Q: What is the target?

A: A protein adenylyltransferase, or possibly one domain of it.

Target sequence: MEESIRTRIDELLSVIRSFKDAERVRFIILYGSALRGEGWSDIDLAVYYDGTPDEAADFRLRVLCEVDEIFDVQIFQQLPLYVRVQVLRGEVIYCDSERFLHDIAWETVKEFDDFKHRFYDYIGMAPMR

Q: Where is the site, and what is the starting binder?

A: The site is largely helical and rich in aromatic side chains, and the binder is a 63-residue minibinder with three helices.

Starting sequence: MSELEIEENKILEELLKEKFGDDYDSFLENFFGGDLSDENMEKYMEVQEEYYKQVYELLKKRQ

Structure prediction before any mutation:
């Protein structure tokens, strides 16, 4: 990760730490083109927020209102499964529990493998329908 | 595989064929190999958004 990207992410982390519900953030992962360091136009971050879907959505909006528009902040639990798998390949910016992150990662990859297996089997059945 | 699972997979199959057209088989090879280009990842995410909408409608009808 570029030093300039790190500096901008640290500014965002300062904003999040100022929120009364900052402890609900379990991990933050950098993914997408900014992670690769080439031709990026925004900084993609996925945040795991320990709350209801509505609370997570409100948190996301509060962050976006307070940070530079170059940030694209998403709630990890609300991303499509395939996207969550790709996010987990990214750089961990913040994590309050490595055990929790590992458990979420394992569950996500397992769920995706199950989904792929079911679709693969379905495709193999198609001529027999 | 249950009838519901078959219906869900049919929705996904049809949406992927529509999105990728002649590139569908190449997409599947990369998809199962775990290596999608940025362009194909974006197209796949668009398919997933529509897929979940259609699955939601399917489940609502069965209630």

On the target, the site spans Leu79 to Gln86 and Phe112 to Met125. All structures and binding outcomes here are computed, not measured. Each round edits the parent, meaning the best design so far.

Q: Give me a call on the binder swap Y44F: keep, cut, or indifferent?

A: Cut; predicted binding worsens. Tyr44, in helix 3, rests against the target's Tyr82. Phenylalanine keeps the ring but lacks the hydroxyl, and the variant has no reliable placement. The contacts don't explain why.

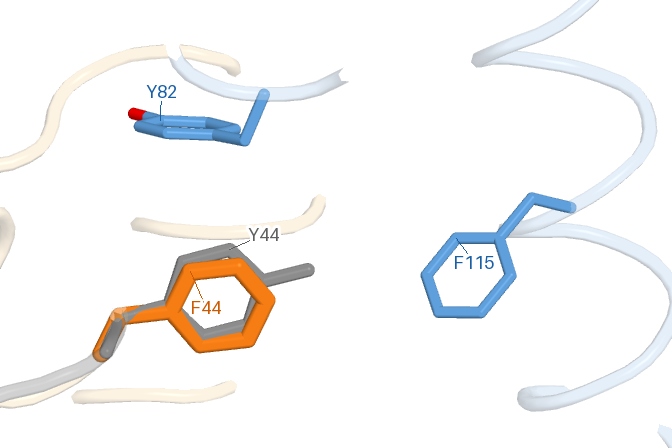
Y44F beside the target's Tyr82 and Phe115, with the old side chain gray, the new one orange and target residues blue. The close-ups each come from a single predicted structure, whose polar contacts are dashed; some don't hold up in repeat predictions, and the text doesn't count them.

Q: Does Y44L bind the target more tightly than the parent?

A: No; predicted binding is far weaker, and the pose is uncertain. Leucine is hydrophobic but has no flat ring to lay against the target's Tyr82, which may be why it fares worse than phenylalanine.

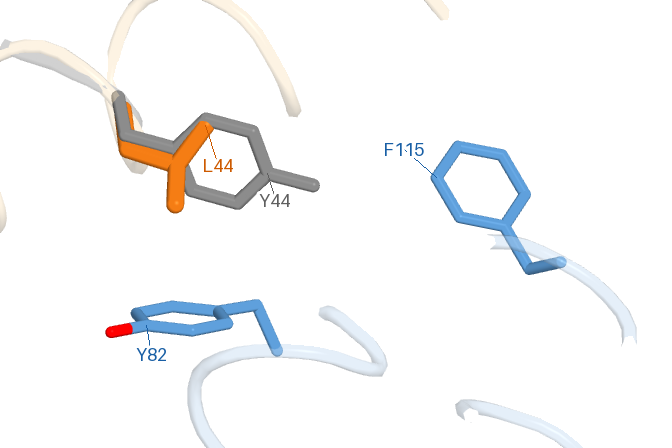
Y44L, laid onto the parent's pose, with the target's Tyr82 and Phe115.

Q: If E5A were made, would it lose grip on the target?

A: No, its modelled grip stays about the same. Glu5, in helix 1, only grazes the target's Arg118, and alanine makes no steady contact, so there is apparently little to lose. The parent stays.

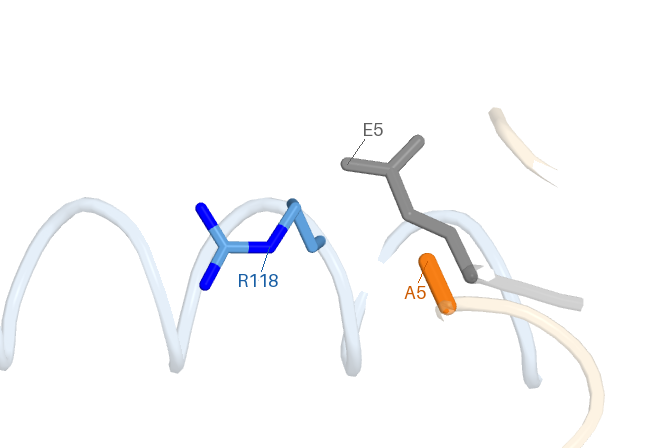
E5A near the target's Arg118.

Q: What's the verdict on L12V?

A: Unfavourable, with much weaker predicted binding and no dependable pose. Leu12, in helix 1, nestles against the target's Phe115 and Phe119. Valine is shorter and less suited to helices, so it probably fills that space poorly.

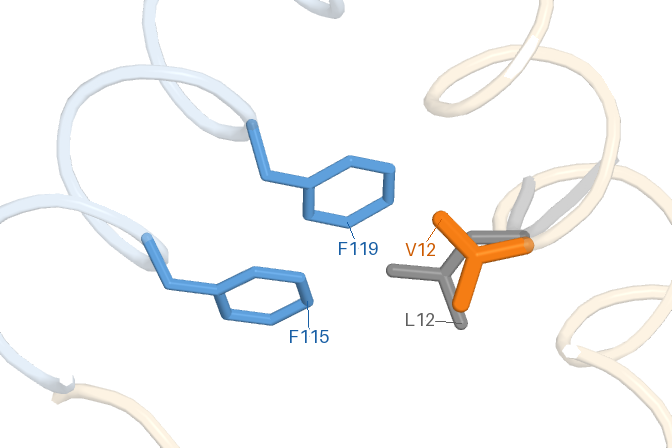
L12V, laid onto the parent's pose, with the target's Phe115 and Phe119.

Q: Keep or cut Q48R?

A: Cut; computed binding worsens. Gln48, in helix 3, brushes the target's Pro80 and Phe115. With arginine the placement becomes unclear, perhaps because a long, charged side chain sits badly among those nonpolar rings.

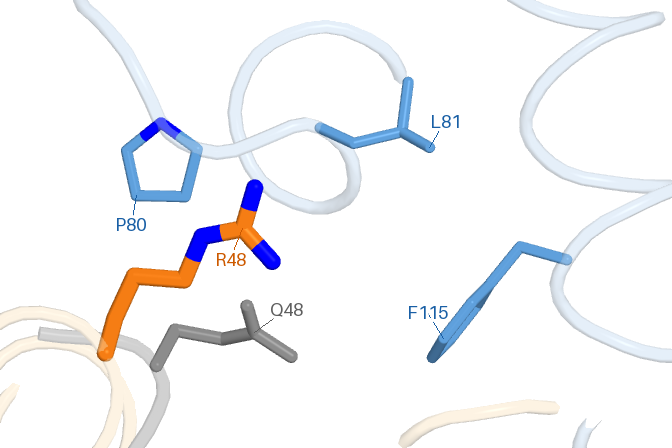
Q48R with the target's Pro80, Leu81 and Phe115.

Q: Does M41L bind more tightly than the parent?

A: No; binding is predicted to weaken. Met41, in helix 3, lies against the target's Tyr82 and Gln86. Leucine's branched shape may fit awkwardly there, though the pose is too uncertain to tell.

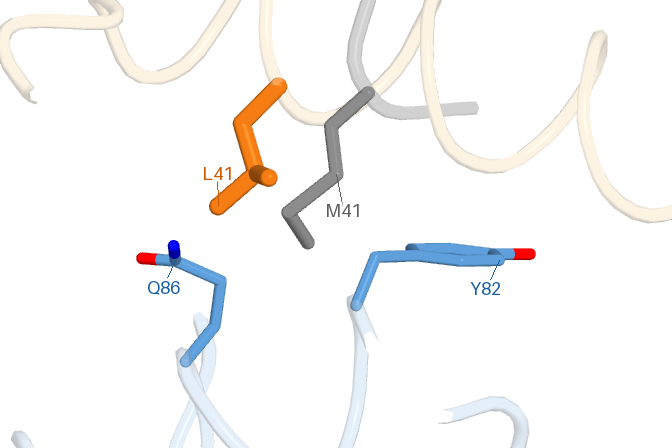
M41L with the target's Tyr82 and Gln86.

Q: Would N9D, K10H and Y44F together loosen the grip?

A: Yes, the predicted grip loosens greatly, leaving no trustworthy pose. In helix 1, Asn9 contacts the target's Phe119 and Tyr122, while Lys10 skims Tyr122. Aspartate's charge may be unwelcome beside those rings, but Y44F already hurts by itself, and the blame can't be apportioned.

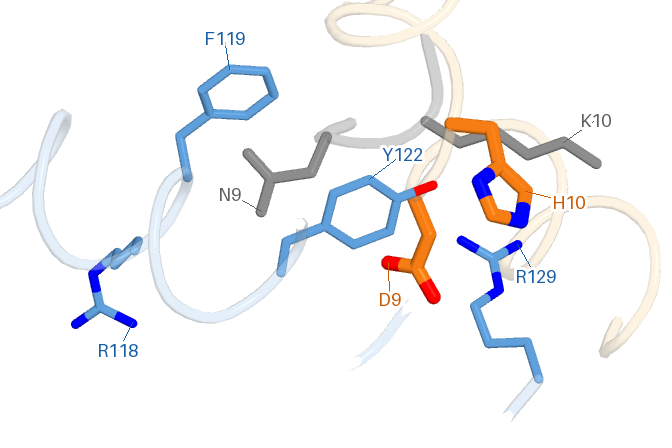
N9D and K10H, laid onto the parent's pose, with the target's Arg118, Phe119, Tyr122 and Arg129.

Q: What's the verdict on N9F?

A: Favourable: predicted binding improves, and this becomes the parent. Phe9 keeps asparagine's contacts with the target's Phe119 and Tyr122 and adds Phe115 and Arg118. A broad hydrophobic ring likely fills this aromatic patch better than a small amide. Elsewhere, the binder's Phe31 gains contact with Phe115, and its Gln48 with Pro80.

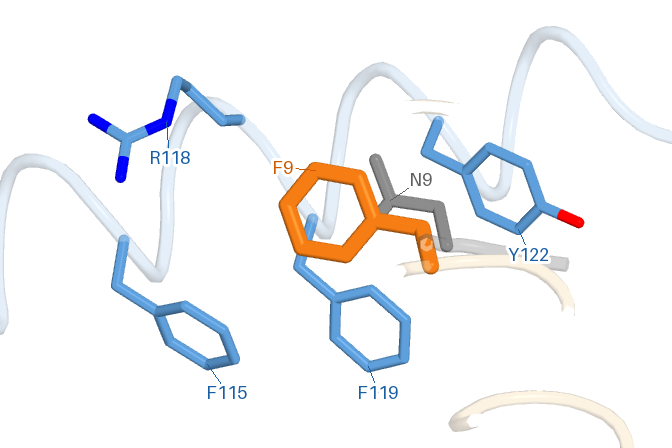
N9F among the target's Phe115, Arg118, Phe119 and Tyr122.

Q: Give me a call on M45E, E49Y and Y52D, all in helix 3.

A: Keep all three; modelled binding improves. Met45 leans on the target's Val83, whereas Glu45 just grazes Tyr82. Neither residue at 49 makes steady contact, and Asp52 loses tyrosine's faint touch on Pro80. Other contacts come and go: the binder's Lys10 gains Tyr122 and its Leu28 gains Phe119, while its Leu16 loses Phe119. None of this clearly explains the improvement.

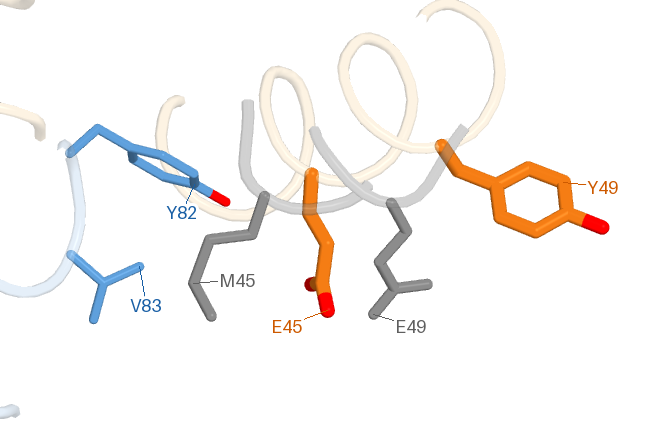
M45E and E49Y near the target's Tyr82 and Val83.

Q: Does Y44F with Q48M bind more tightly than this parent?

A: Yes, it is predicted to, and both swaps carry forward. The pose shifts. Phe44 keeps the target's Tyr82 and adds Phe112, while Met48 settles against Tyr82 and Phe115, where glutamine only brushed Tyr82. The binder's Phe31 also gains a backbone hydrogen bond to Lys116.

Methionine's flexible, nonpolar chain plausibly suits these rings. Y44F alone hurts the starting design, so its effect may depend on its neighbours, but neither swap is isolated here.

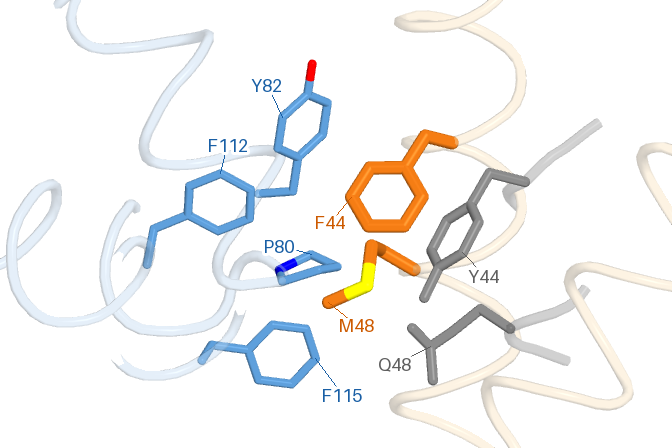
Y44F and Q48M with the target's Pro80, Tyr82, Phe112 and Phe115.

Q: Would M41S lose grip on the target?

A: No, its computed grip tightens, making it the new parent. By now Met41 only skims the target's Tyr82, Gln86 and Arg89. Ser41 sits against Tyr82 and hydrogen-bonds to it. A small polar partner seems to serve better here than loosely placed bulk.

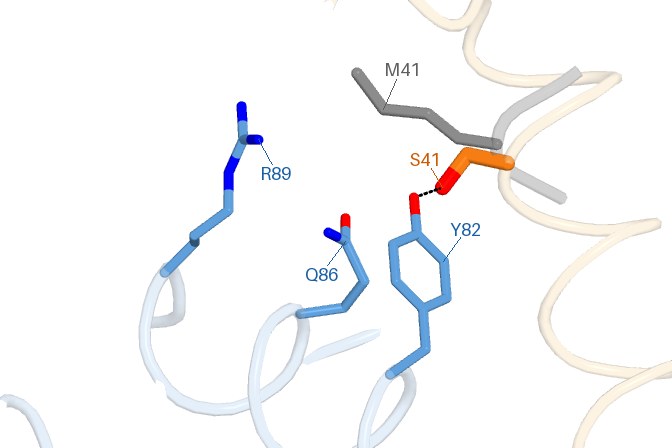
M41S with the target's Tyr82, Gln86 and Arg89.

Q: What's the verdict on E5D, I6V and F9L?

A: Neutral. Predicted binding is about unchanged, so the parent stays. All three shrink side chains in helix 1. Asp5 loses the salt bridge that Glu5 now makes with the target's Arg118, and Val6 has less hold on Tyr122 than isoleucine. Leu9 retains Arg118, Phe119 and Tyr122 but drops Phe115. The binder's Glu13 gains contact with Phe119, which may partly compensate.

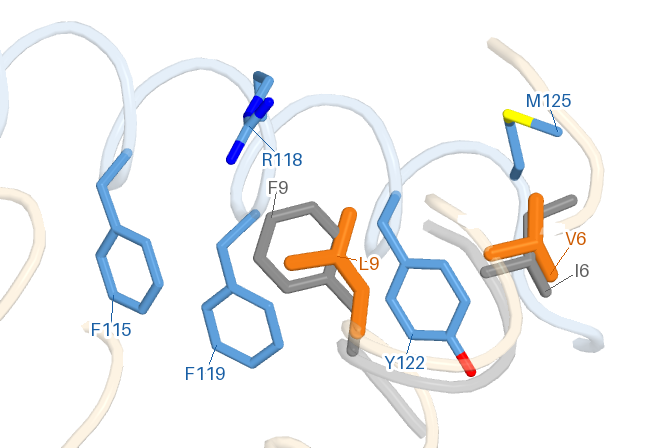
F9L and I6V with the target's Phe115, Arg118, Phe119, Tyr122 and Met125.

Q: Keep or cut F9Y, L28S and L36V?

A: Cut; predicted binding worsens sharply. Tyr9 keeps phenylalanine's contacts and adds a hydrogen bond to the target's Arg118. In helix 2, Leu28 grazes Phe119 and Ile123, while Ser28 grazes Tyr120 and Met125. Loop position 36 hardly reaches Tyr82 either way.

However, the binder's Phe32 loses Phe119 and Ile123, and its Phe31 loses the bond to Lys116. Serine may leave helix 2 poorly supported, though no swap can be singled out.

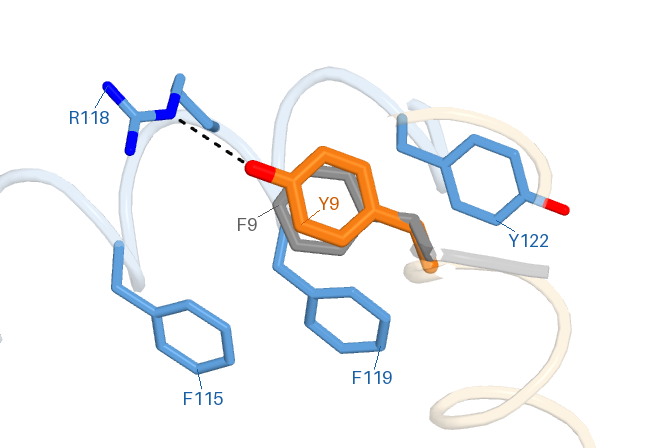
F9Y with the target's Phe115, Arg118, Phe119 and Tyr122.

Q: Does K10V bind more tightly than the parent?

A: No; predicted binding is far weaker, with no reliable pose. Lys10 only brushes the target's Tyr122, so contacts don't account for this. Valine might unsettle helix 1.

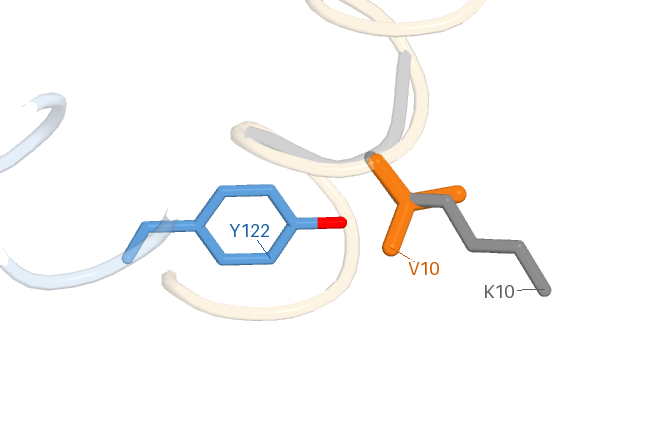
K10V, laid onto the parent's pose, near the target's Tyr122.

Q: Would K10V with F44L lose grip?

A: Yes, the modelled grip loosens greatly and the placement is again uncertain. Along with Lys10's light touch on the target's Tyr122, this removes the ring that meets Tyr82 and Phe112. Since K10V alone is so damaging, the round says little about Leu44.

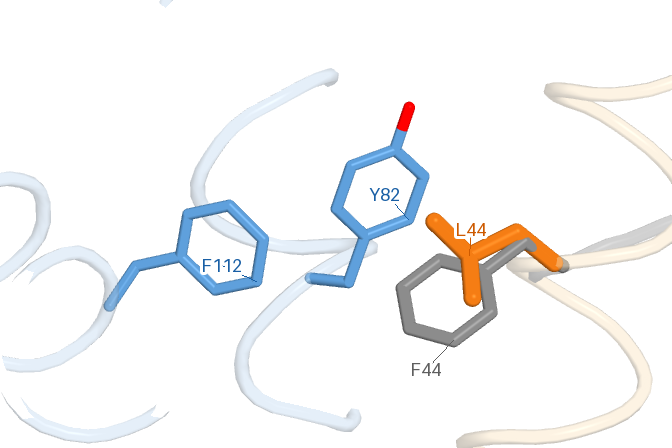
F44L, laid onto the parent's pose, with the target's Tyr82 and Phe112.

Q: What's the verdict on F32V, Y51F and D52I?

A: Unfavourable, with weaker predicted binding. Phe32, in helix 2, spans the target's Phe119, Tyr120 and Ile123; valine reaches only Tyr120. The binder's Phe31 also loses its bond to Lys116. In helix 3, position 51 still contacts Phe115, and position 52, which by now meets Pro80, continues to do so. Losing the large ring at 32 is the likeliest cause, though it isn't isolated.

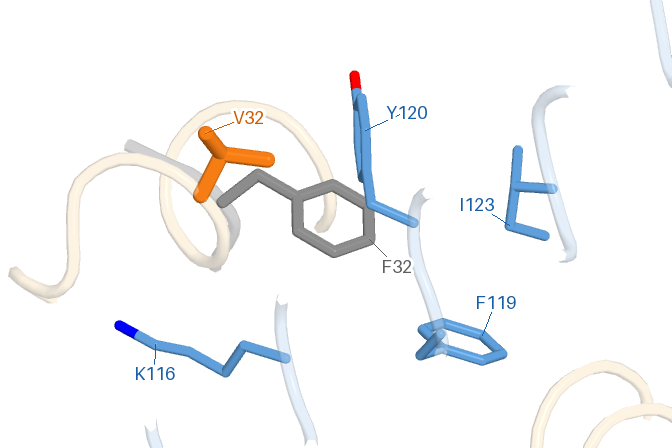
F32V with the target's Lys116, Phe119, Tyr120 and Ile123.

Q: Give me a call on L28I with D52W.

A: Cut; computed binding worsens. Ile28 still grazes the target's Phe119 but loses leucine's light touch on Ile123. Trp52 meets Pro80 as aspartate does, so its bulk finds no new partner. The contacts offer no clear cause.

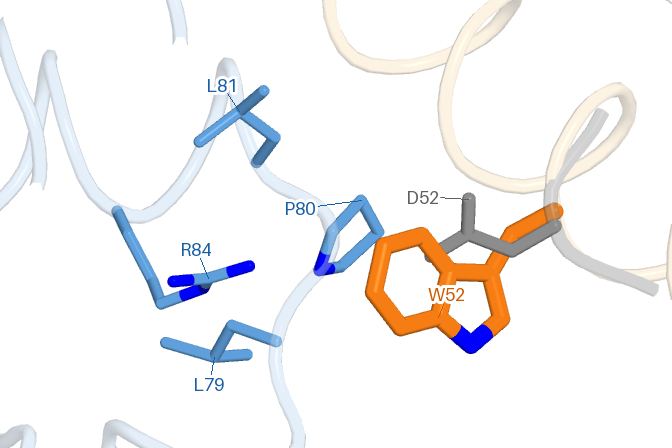
D52W with the target's Leu79, Pro80, Leu81 and Arg84.

Q: Which design is best overall?

A: The parent from the M41S round, carrying N9F, M41S, Y44F, M45E, Q48M, E49Y and Y52D. It is predicted to bind far better than the start, with a confidently modelled interface.

Final sequence: MSELEIEEFKILEELLKEKFGDDYDSFLENFFGGDLSDENSEKFEEVMYEYDKQVYELLKKRQ

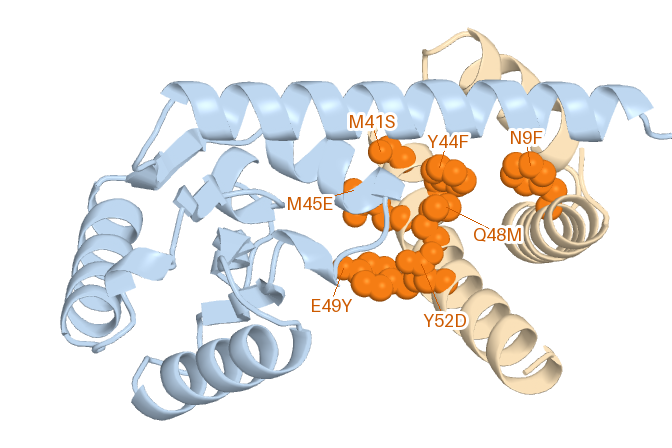
The final complex, with the target pale blue, the binder pale orange and side chains that differ from the start as orange spheres.

Q: What does this target want from a binder?

A: The predictions favour hydrophobic cover for its aromatic rings. In helix 1, that means Phe9 and Leu12 against the target's Phe115 and Phe119, with Glu13 hydrogen-bonding to Tyr122; leucine at 9 also appears tolerable. In helix 2, Phe31 meets Phe112 and Lys116, and Phe32 covers Phe119, Tyr120 and Ile123. Helix 3 surrounds the target's Tyr82 with a ring at 44, a flexible nonpolar methionine at 48 and a small hydrogen-bonding serine at 41. The salt bridge from the binder's Glu5 looks optional.

The predictions disfavour valine at binder positions 10 and 12, leucine at 41 and 44, and arginine at 48. Less certainly, because those swaps come in groups, they also argue against shrinking Leu28 or Phe32.